# Nanobody substitutions against a putative pre-16S rRNA nuclease

The target is a putative pre-16S rRNA nuclease from Chloroflexota, or possibly one domain of it.

Target sequence: MRIMGLDLGSRRIGIAIGDSITGFAFPSDVIFRKDEKADISAILSQIKKNQIGQLVIGMPISMNGKKGQQAEATLQFIDLLKKQSTIDIQTWDERLTTVEANRRLREAGSGKIQKGIEDAVAASILLQAFLDSQRSYAL

Starting nanobody: QVQLQESGGGLVQPGGSLRLSCAASGSISGAIFVGWYRQPPGKQREWVATILFSGRIFYADSVKGRFAISRDNAKNTVYLQMNDLKPEDTAVYYCNAMRRTDDSWGQGTQVTVSS

Here is the predicted structure of the unmutated complex.
């Protein structure tokens, strides 16, 4: 089953694709956000194009575990998705995925990377963590 | 695991062209996704270009309009077409899958632009 990971930011949405059988996640794409209607439509199109069976969405919880405005925006986004799709949606704690994405990119090479690459990498880190957790629970 | 192998480097005159290849093997199937990097003599490795799993492509400003990525899914290979080469493009070129930190770097392929 193909699984899509979403890293929801204020300006960009990072997209990763993974497979529950292989257990690997890959950075796939980025959406440069315009408005919620356009963003939802773009995600639904990606779900259809890639035959996605499950969606994993990062939940931006602060370091002390409390939810804030970003978490509420994420929940509202999920509600809009559910109005237009029956796809299974899981949330996942995304603390530190952006820091890890930037660390990997800086380690790989110096220089200015175009916006969107780090968002896609962050989505893949998020999705990979979810896939790893599902293997552990299956035992 | 994905294994990546760079090839296609060589010696070329300024203004010339080369095509680099990044061949993938191992457990990957279908479209591949890589970041191209280069290490000029005596300098740190720097980002050049990226193709994501969807086929979305990004270029460093220094190579825009001169370099082009293409992908052959049947061969699990990504190409970097380098046109209008300049002496400052002289470097060892690497591809990397942009995965976990356990990805290894290959030997790379040398590109030398000299008159």
């Amino acid at each position: 089953m193909r699984i899509m990971g979403l890293d929801l930011g204020s300006r960009r949405i990072g997209i990763a694709i993974g497979d529950s059988i292989t257990g690997f996640a890959f950075p796939s794409d980025v959406i440069f956000r315009k408005d919620e209607k356009a963003d939802i439509s773009a995600i639904l199109s990606q779900i259809k194009k890639n035959q996605i069976g499950q969606l994993v969405i990062g939940m931006p919880i602060s370091m002390n575990g409390k939810k804030g405005q970003q978490a509420e925006a994420t929940l509202q986004f999920i509600d809009l998705l559910k109005k237009q799709s029956t796809i299974d949606i899981q949330t996942w704690d995304e603390r530190l995925t952006t820091v890890e994405a930037n660390r990997r990119l800086r380690e790989a090479g110096s220089g200015k990377i175009q916006k969107g690459i780090e968002d896609a990498v962050a989505a893949s880190i998020l999705l990979q963590a979810f896939l790893d957790s599902q293997r552990s629970y299956a035992l | 695991q994905v294994q990546l192998q760079e090839s296609g480097g060589g010696l070329v005159q300024p203004g010339g062209s080369l095509r680099l290849s990044c061949a993938a093997s191992g457990s990957i199937s279908g479209a591949i996704f890589v970041g191209w990097y280069r290490q000029p003599p005596g300098k740190q490795r720097e980002w050049v270009a990226t193709i994501l799993f969807s086929g979305r492509i990004f270029y460093a400003d220094s190579v825009k309009g001169r370099f082009a990525i293409s992908r052959d899914n049947a061969k699990n290979t990504v190409y970097l077409q380098m046109n209008d080469l300049k002496p400052e493009d002289t470097a060892v070129y690497y591809c990397n899958a942009m995965r976990r930190t356990d990805d290894s770097w290959g030997q790379g392929t040398q590109v030398t632009v000299s008159s």

The site spans target strand residues Phe24 to Val30, loop residues Lys112 to Gln114, and helical residues including Ala108, Ile117, Val121 and Gln128. Numbering is sequential along each chain, with no antibody scheme. All structures and outcomes here are computed, and none has been measured.

Each variant is compared with the reference, the best design so far.

## 1. S54R, R99I, R100W

Would dropping this variant mean missing a better binder?

Result: No, predicted binding declines sharply. In the starting nanobody, Ser54 hydrogen-bonds to target Ser28 and Asp29, and Arg100 pairs with target Asp132. Losing these bonds may matter, but the variant cannot be placed reliably.

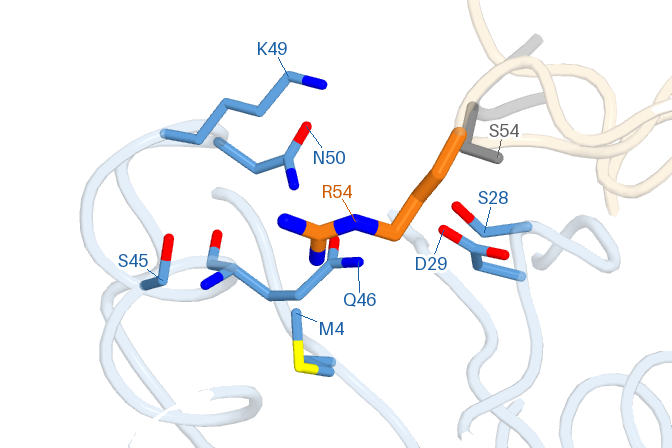
S54R overlaid on the earlier pose, with the old side chain gray, the new one orange, and target residues including Ser28 and Asp29 blue. Dashes in these pictures mark polar contacts in a single prediction; the text counts only contacts that most of the models share.

## 2. G30M, F33Y, F53H

Does binding rise after these substitutions?

Result: Yes, predicted binding rises, and this becomes the reference. In CDR1, Met30 reaches target Phe24 and Phe26, plausibly burying aromatic surface that glycine cannot. Tyr33 trades target Phe26 and Pro27 for Leu105 and Val121, while CDR2 His53 trades target Ile17 and Ser28 for Phe26. The pose shifts and some framework hydrogen bonds disappear, so no single substitution earns the credit.

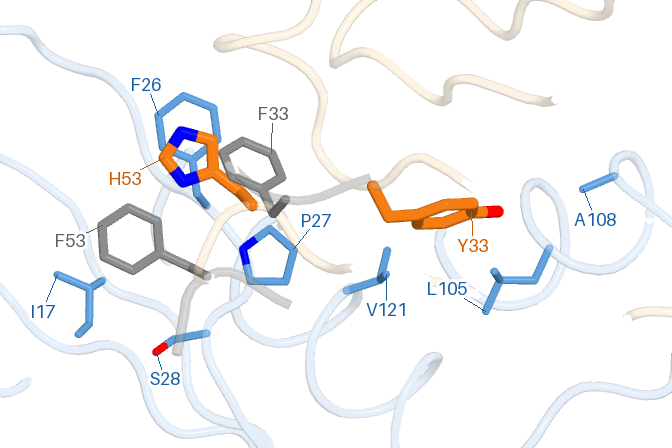
F53H and F33Y near target Phe26, Leu105 and Val121.

## 3. S54M, R56N, F58S

Would these CDR2 substitutions tighten or loosen the grip?

Result: Loosen it greatly, in the model. Asn56 bonds to the backbone of target Ser28 but, being neutral, loses the salt bridge to target Asp29. Ser58 keeps target Ile117 but loses Val30 and Gln114. Both losses probably contribute.

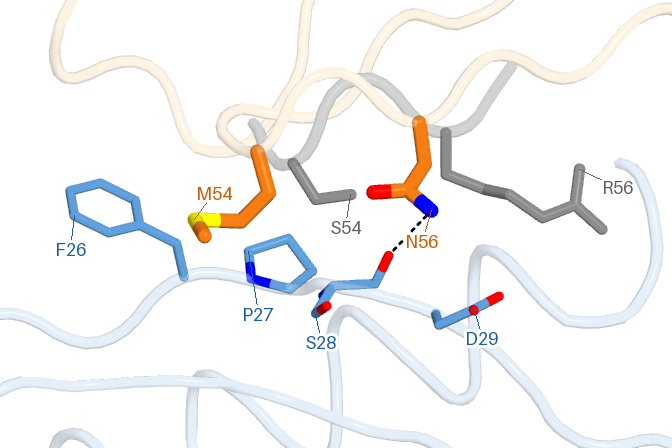
S54M and R56N near target Ser28 and Asp29.

## 4. S54R, R56K, F58Y

Does this variant bind more tightly than the reference?

Result: No, it is predicted to bind less tightly. Lys56 and Tyr58 preserve their predecessors' contacts. Arg54 still bonds to target Ser28 but brings positive charge near target Arg2, suggesting repulsion.

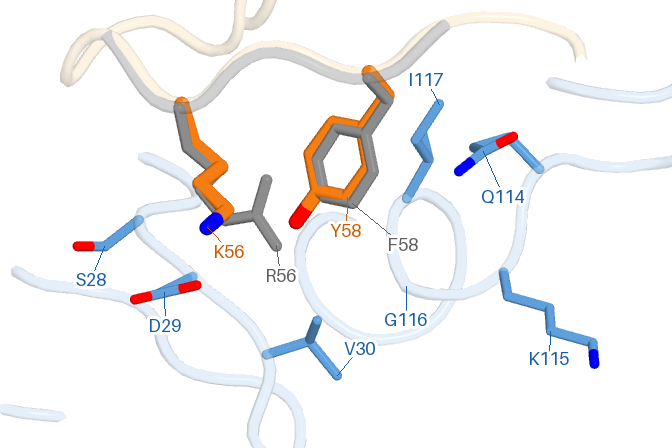
F58Y and R56K near target Asp29, Gln114 and Ile117.

## 5. I32F, R56K, D103E

Would one expect this variant to bind less well?

Result: No, better binding is expected, and it becomes the reference. Where Ile32 touches only target Pro27, Phe32 adds target Phe26 and Val121, linking strand and helix. Lys56 keeps the salt bridge, and the longer Glu103 in CDR3 rests against target Ala108. The ring's reach is a plausible cause, though it is not tested alone.

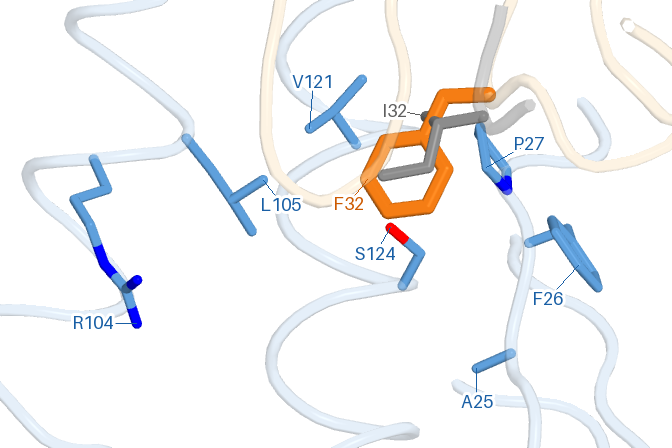
I32F near target Phe26, Pro27 and Val121.

## 6. A31L, M98R, D102T

Would discarding this variant cost us a better binder?

Result: No, predicted binding is far weaker. Binder Ala31 and Met98 only graze the target, and Asp102 makes no lasting contact. With no dependable pose for the variant, the contacts leave the drop unexplained.

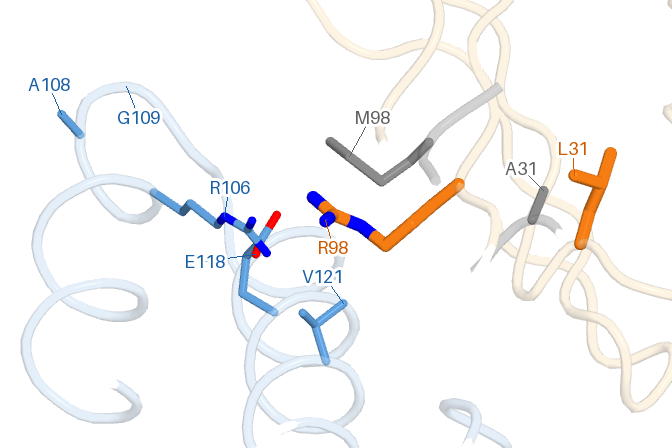
M98R and A31L, with target Ala108 and Val121.

## 7. F32Y, T50S, F58R

Does binding increase with these changes?

Result: No, predicted binding falls steeply, and no reliable pose emerges. In the reference, Thr50 and Phe58 both touch target Ile117. Removing a methyl group and introducing a charge may suit that nonpolar side chain poorly.

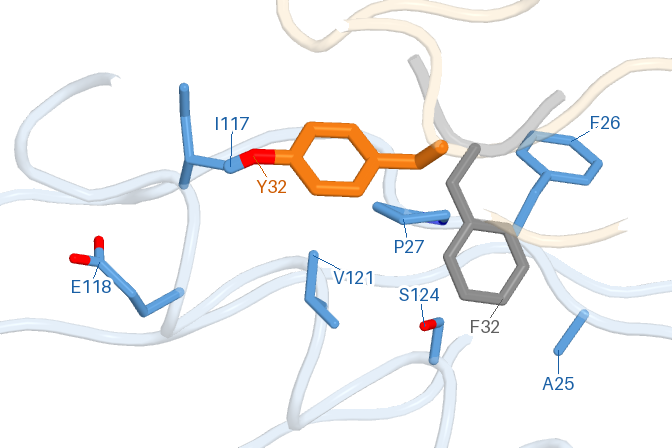
F32Y near target Phe26, Pro27 and Val121.

## 8. M30L, H53E, E103A

Would this set strengthen or weaken the hold?

Result: Weaken it, by prediction. Leu30 loses target Phe24 and Phe26, Glu53 leaves target Phe26 to bond with Ser28, and Ala103 loses target Ala108. The pose shifts, taking binder Phe32 and Tyr33 off target Val121. Reduced nonpolar packing is a likely cause.

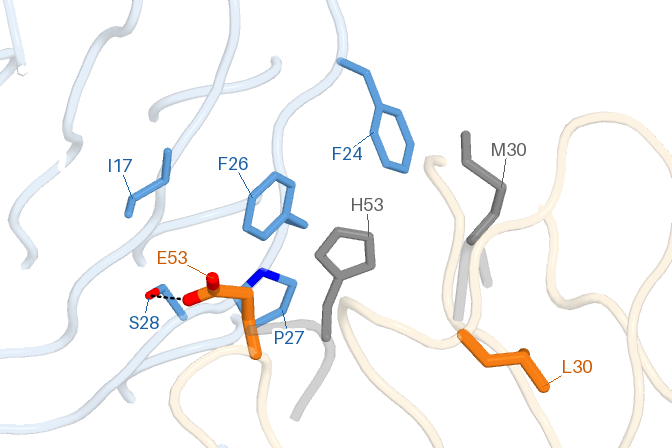
H53E and M30L near target Phe24, Phe26 and Ser28.

## 9. Y33L, L52R, R99T

Is this variant a tighter binder than the reference?

Result: No, it is modelled as far weaker, and its placement is uncertain. It removes the Tyr33 ring from target Ile117 and Val121 and replaces Leu52, beside target Ser28, with a long charged chain. Either could be disruptive.

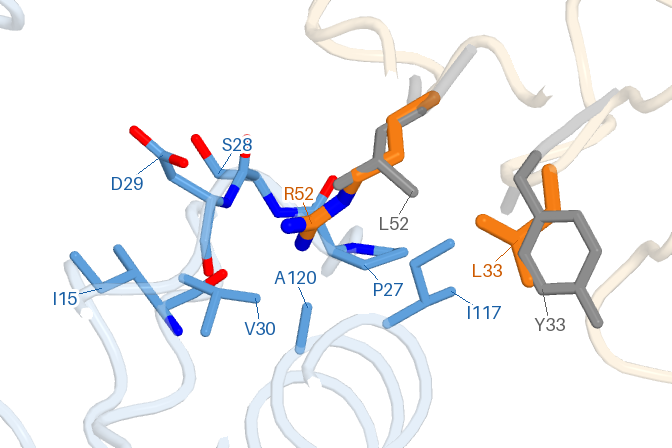
L52R and Y33L overlaid on the earlier pose, near target Ser28 and Ile117.

## 10. F32L, H53L, R99F

Should weaker binding be anticipated here?

Result: Yes, much weaker binding is predicted. Both new leucines touch target Phe24 and Phe26, but Leu32 no longer reaches target Val121. That lost link to the helix may matter. Binder position 99 stays without lasting contact.

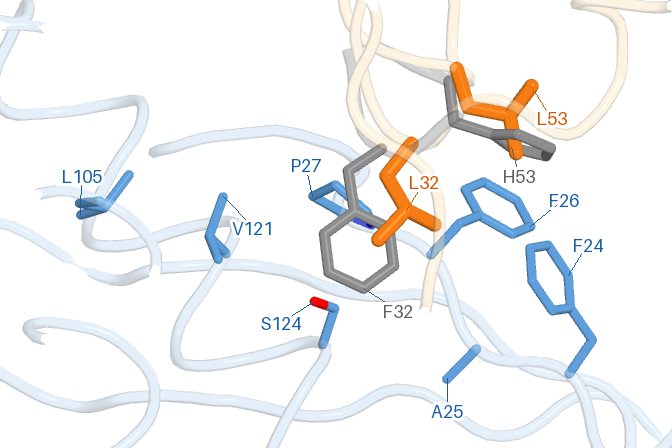
F32L and H53L near target Phe24, Phe26 and Val121.

## 11. F32L, K56P, R100Y

Would leaving this variant out mean overlooking an improvement?

Result: No, computed binding drops heavily. Leu32 retains only target Pro27, and Pro56 cannot pair with target Asp29. Tyr100 keeps arginine's bond to the target Ala25 backbone and still touches Gln128, so the other two substitutions look more responsible.

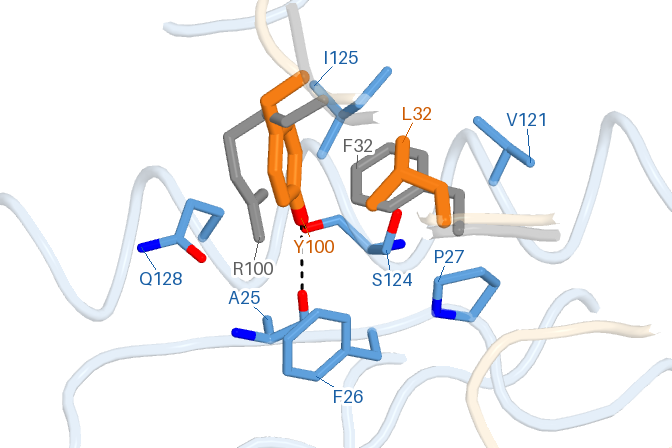
R100Y and F32L near target Ala25, Pro27 and Gln128.

## 12. L52H, H53L, M98H

Does binding go up after these substitutions?

Result: No, predicted binding falls a long way. In the reference, Leu52 lies against target Ser28 and His53 against target Phe26. Changing both may upset CDR2's fit along the strand, but there is no trustworthy pose to check.

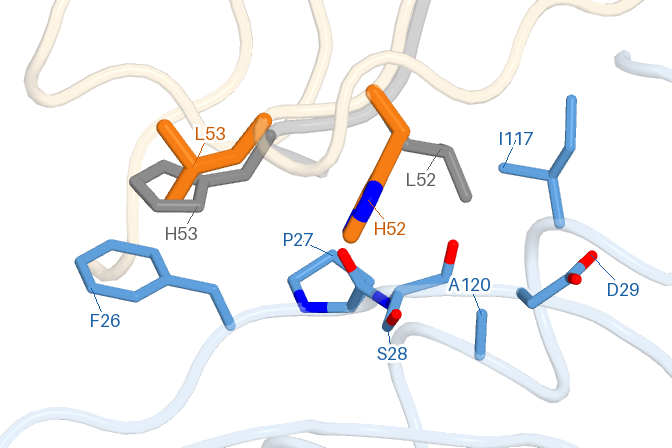
L52H and H53L overlaid on the earlier pose, near target Phe26 and Ser28.

## 13. M30L, F32Y, S54Y

Would these changes tighten or loosen the grip?

Result: Likely neither; predicted binding is about the same, and the reference stays. Tyr32 keeps phenylalanine's contacts. Tyr54 moves its hydrogen bond from the backbone of target Ser28 to that of Ile17 and adds packing on target Ile17 and Phe26. This may offset Leu30's retreat from target Phe24 and Phe26.

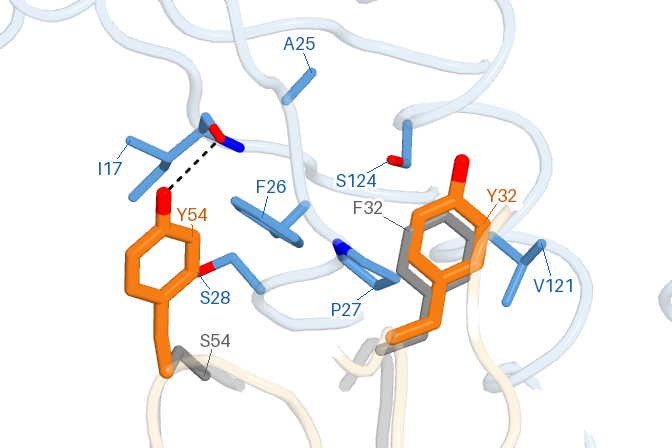
F32Y and S54Y near target Ile17, Phe26 and Val121.

## 14. F32W, L52Q, R99W

Does this variant hold the target more tightly?

Result: No, far less tightly by prediction, with no credible pose. Trp32 may be too bulky for the space between target Phe26, Pro27 and Val121, though polar Gln52 or large Trp99 could also be responsible.

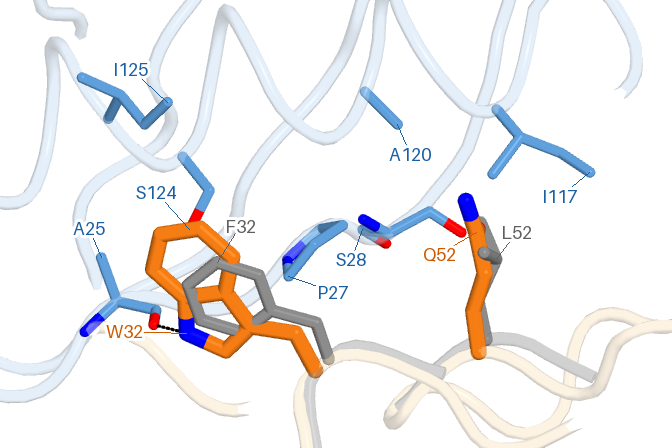
F32W and L52Q near target Pro27, Ser28 and Ile117.

## 15. H53V, R100L, E103S

Would one expect poorer binding from this variant?

Result: Yes, much poorer binding is expected. Leu100 touches target Ile125 and Gln128 but cannot reproduce arginine's hydrogen bonds to target Ala25 and Gln128. The pose shifts, with Val53 leaving target Phe26 and Ser103 leaving target Ala108. These losses probably add up.

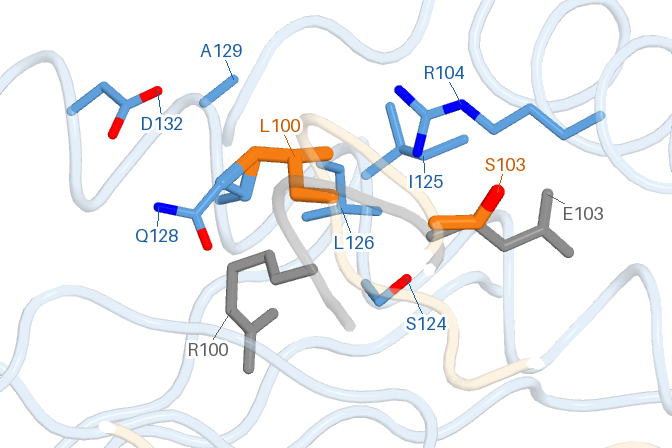
R100L and E103S near target Arg104, Ile125 and Gln128, with the old binder overlaid on the new pose.

## 16. M30G, L52F, H53Y

Would setting this variant aside forfeit a better binder?

Result: No, modelled binding is far worse. Gly30 has no side chain to cover target Phe24 and Phe26. Phe52 adds target Pro27, Ile117 and Ala120, yet binder Phe32 loses target Val121. Tyr53 stays on target Phe26. The new packing apparently fails to repay the losses.

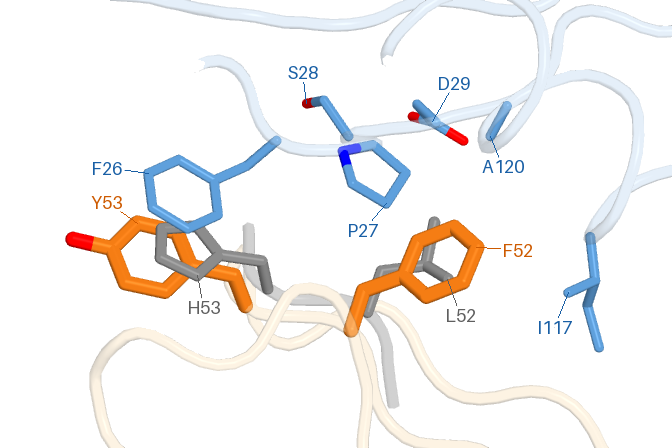
L52F and H53Y near target Phe26, Ile117 and Ala120.

## 17. A31L, F32H, M98R

Does binding rise with this combination?

Result: No, predicted binding falls. The smaller, more polar His32 keeps target Phe26 and Pro27 but loses Val121. Binder Arg98 now touches that valine, perhaps a poor partner for a charged residue. Leu31 remains marginal.

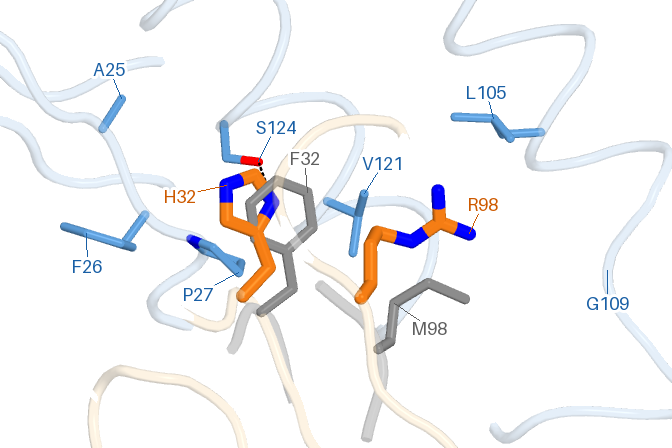
F32H and M98R near target Phe26, Pro27 and Val121.

## 18. F32Y, F58D, Y59R

Would these substitutions firm up or relax the grip?

Result: Relax it greatly, the model predicts. Tyr32 again preserves its contacts, pointing suspicion at CDR2. Short, charged Asp58 loses target Ile117 and only brushes Gln114, while Arg59 makes no lasting contact. Framework Trp47 also loses target Ile113.

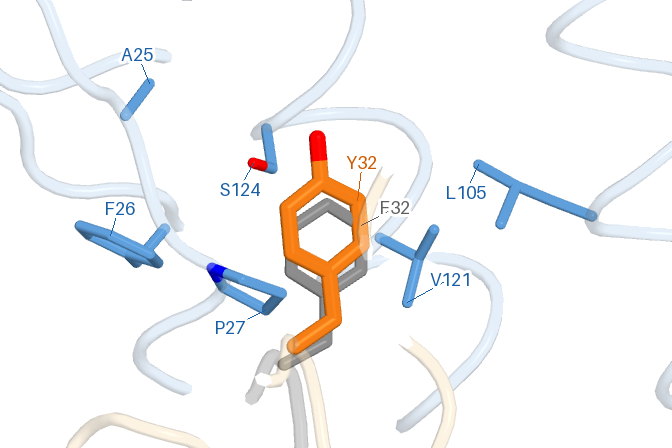
F32Y near target Phe26, Pro27 and Val121.

## Which design comes out best?

Variant 5 has the best predicted binding, carrying G30M, I32F, F33Y, F53H, R56K and D103E relative to the start.

Final sequence: QVQLQESGGGLVQPGGSLRLSCAASGSISMAFYVGWYRQPPGKQREWVATILHSGKIFYADSVKGRFAISRDNAKNTVYLQMNDLKPEDTAVYYCNAMRRTDESWGQGTQVTVSS

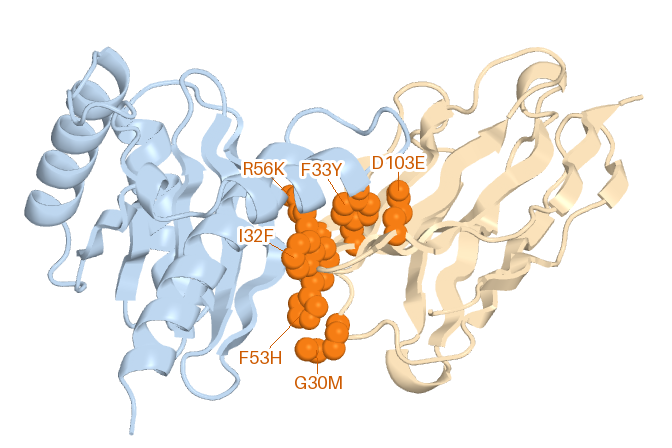
The final complex, with the target pale blue, the binder pale orange and side chains that differ from the start as orange spheres.

## What does this target want from a binder?

The predictions favor nonpolar coverage of both strand and helix, though grouped substitutions make each preference an inference. In CDR1, Met30 covers target Phe24 and Phe26, phenylalanine or tyrosine at 32 spans target Phe26, Pro27 and Val121, and Tyr33 meets target Ile117 and Val121.

In CDR2, they favor Leu52 and His53 along the strand, a positive side chain at 56 for target Asp29, and an aromatic ring at 58 against target Gln114 and Ile117. In CDR3, Arg100 supplies hydrogen bonds to target Ala25 and Gln128, and Glu103 reaches target Ala108.

On the binder, the predictions discourage leucine, histidine or tryptophan at 32, arginine at 54, neutral residues at 56, small or charged residues at 58, and replacing Leu52 or Arg100.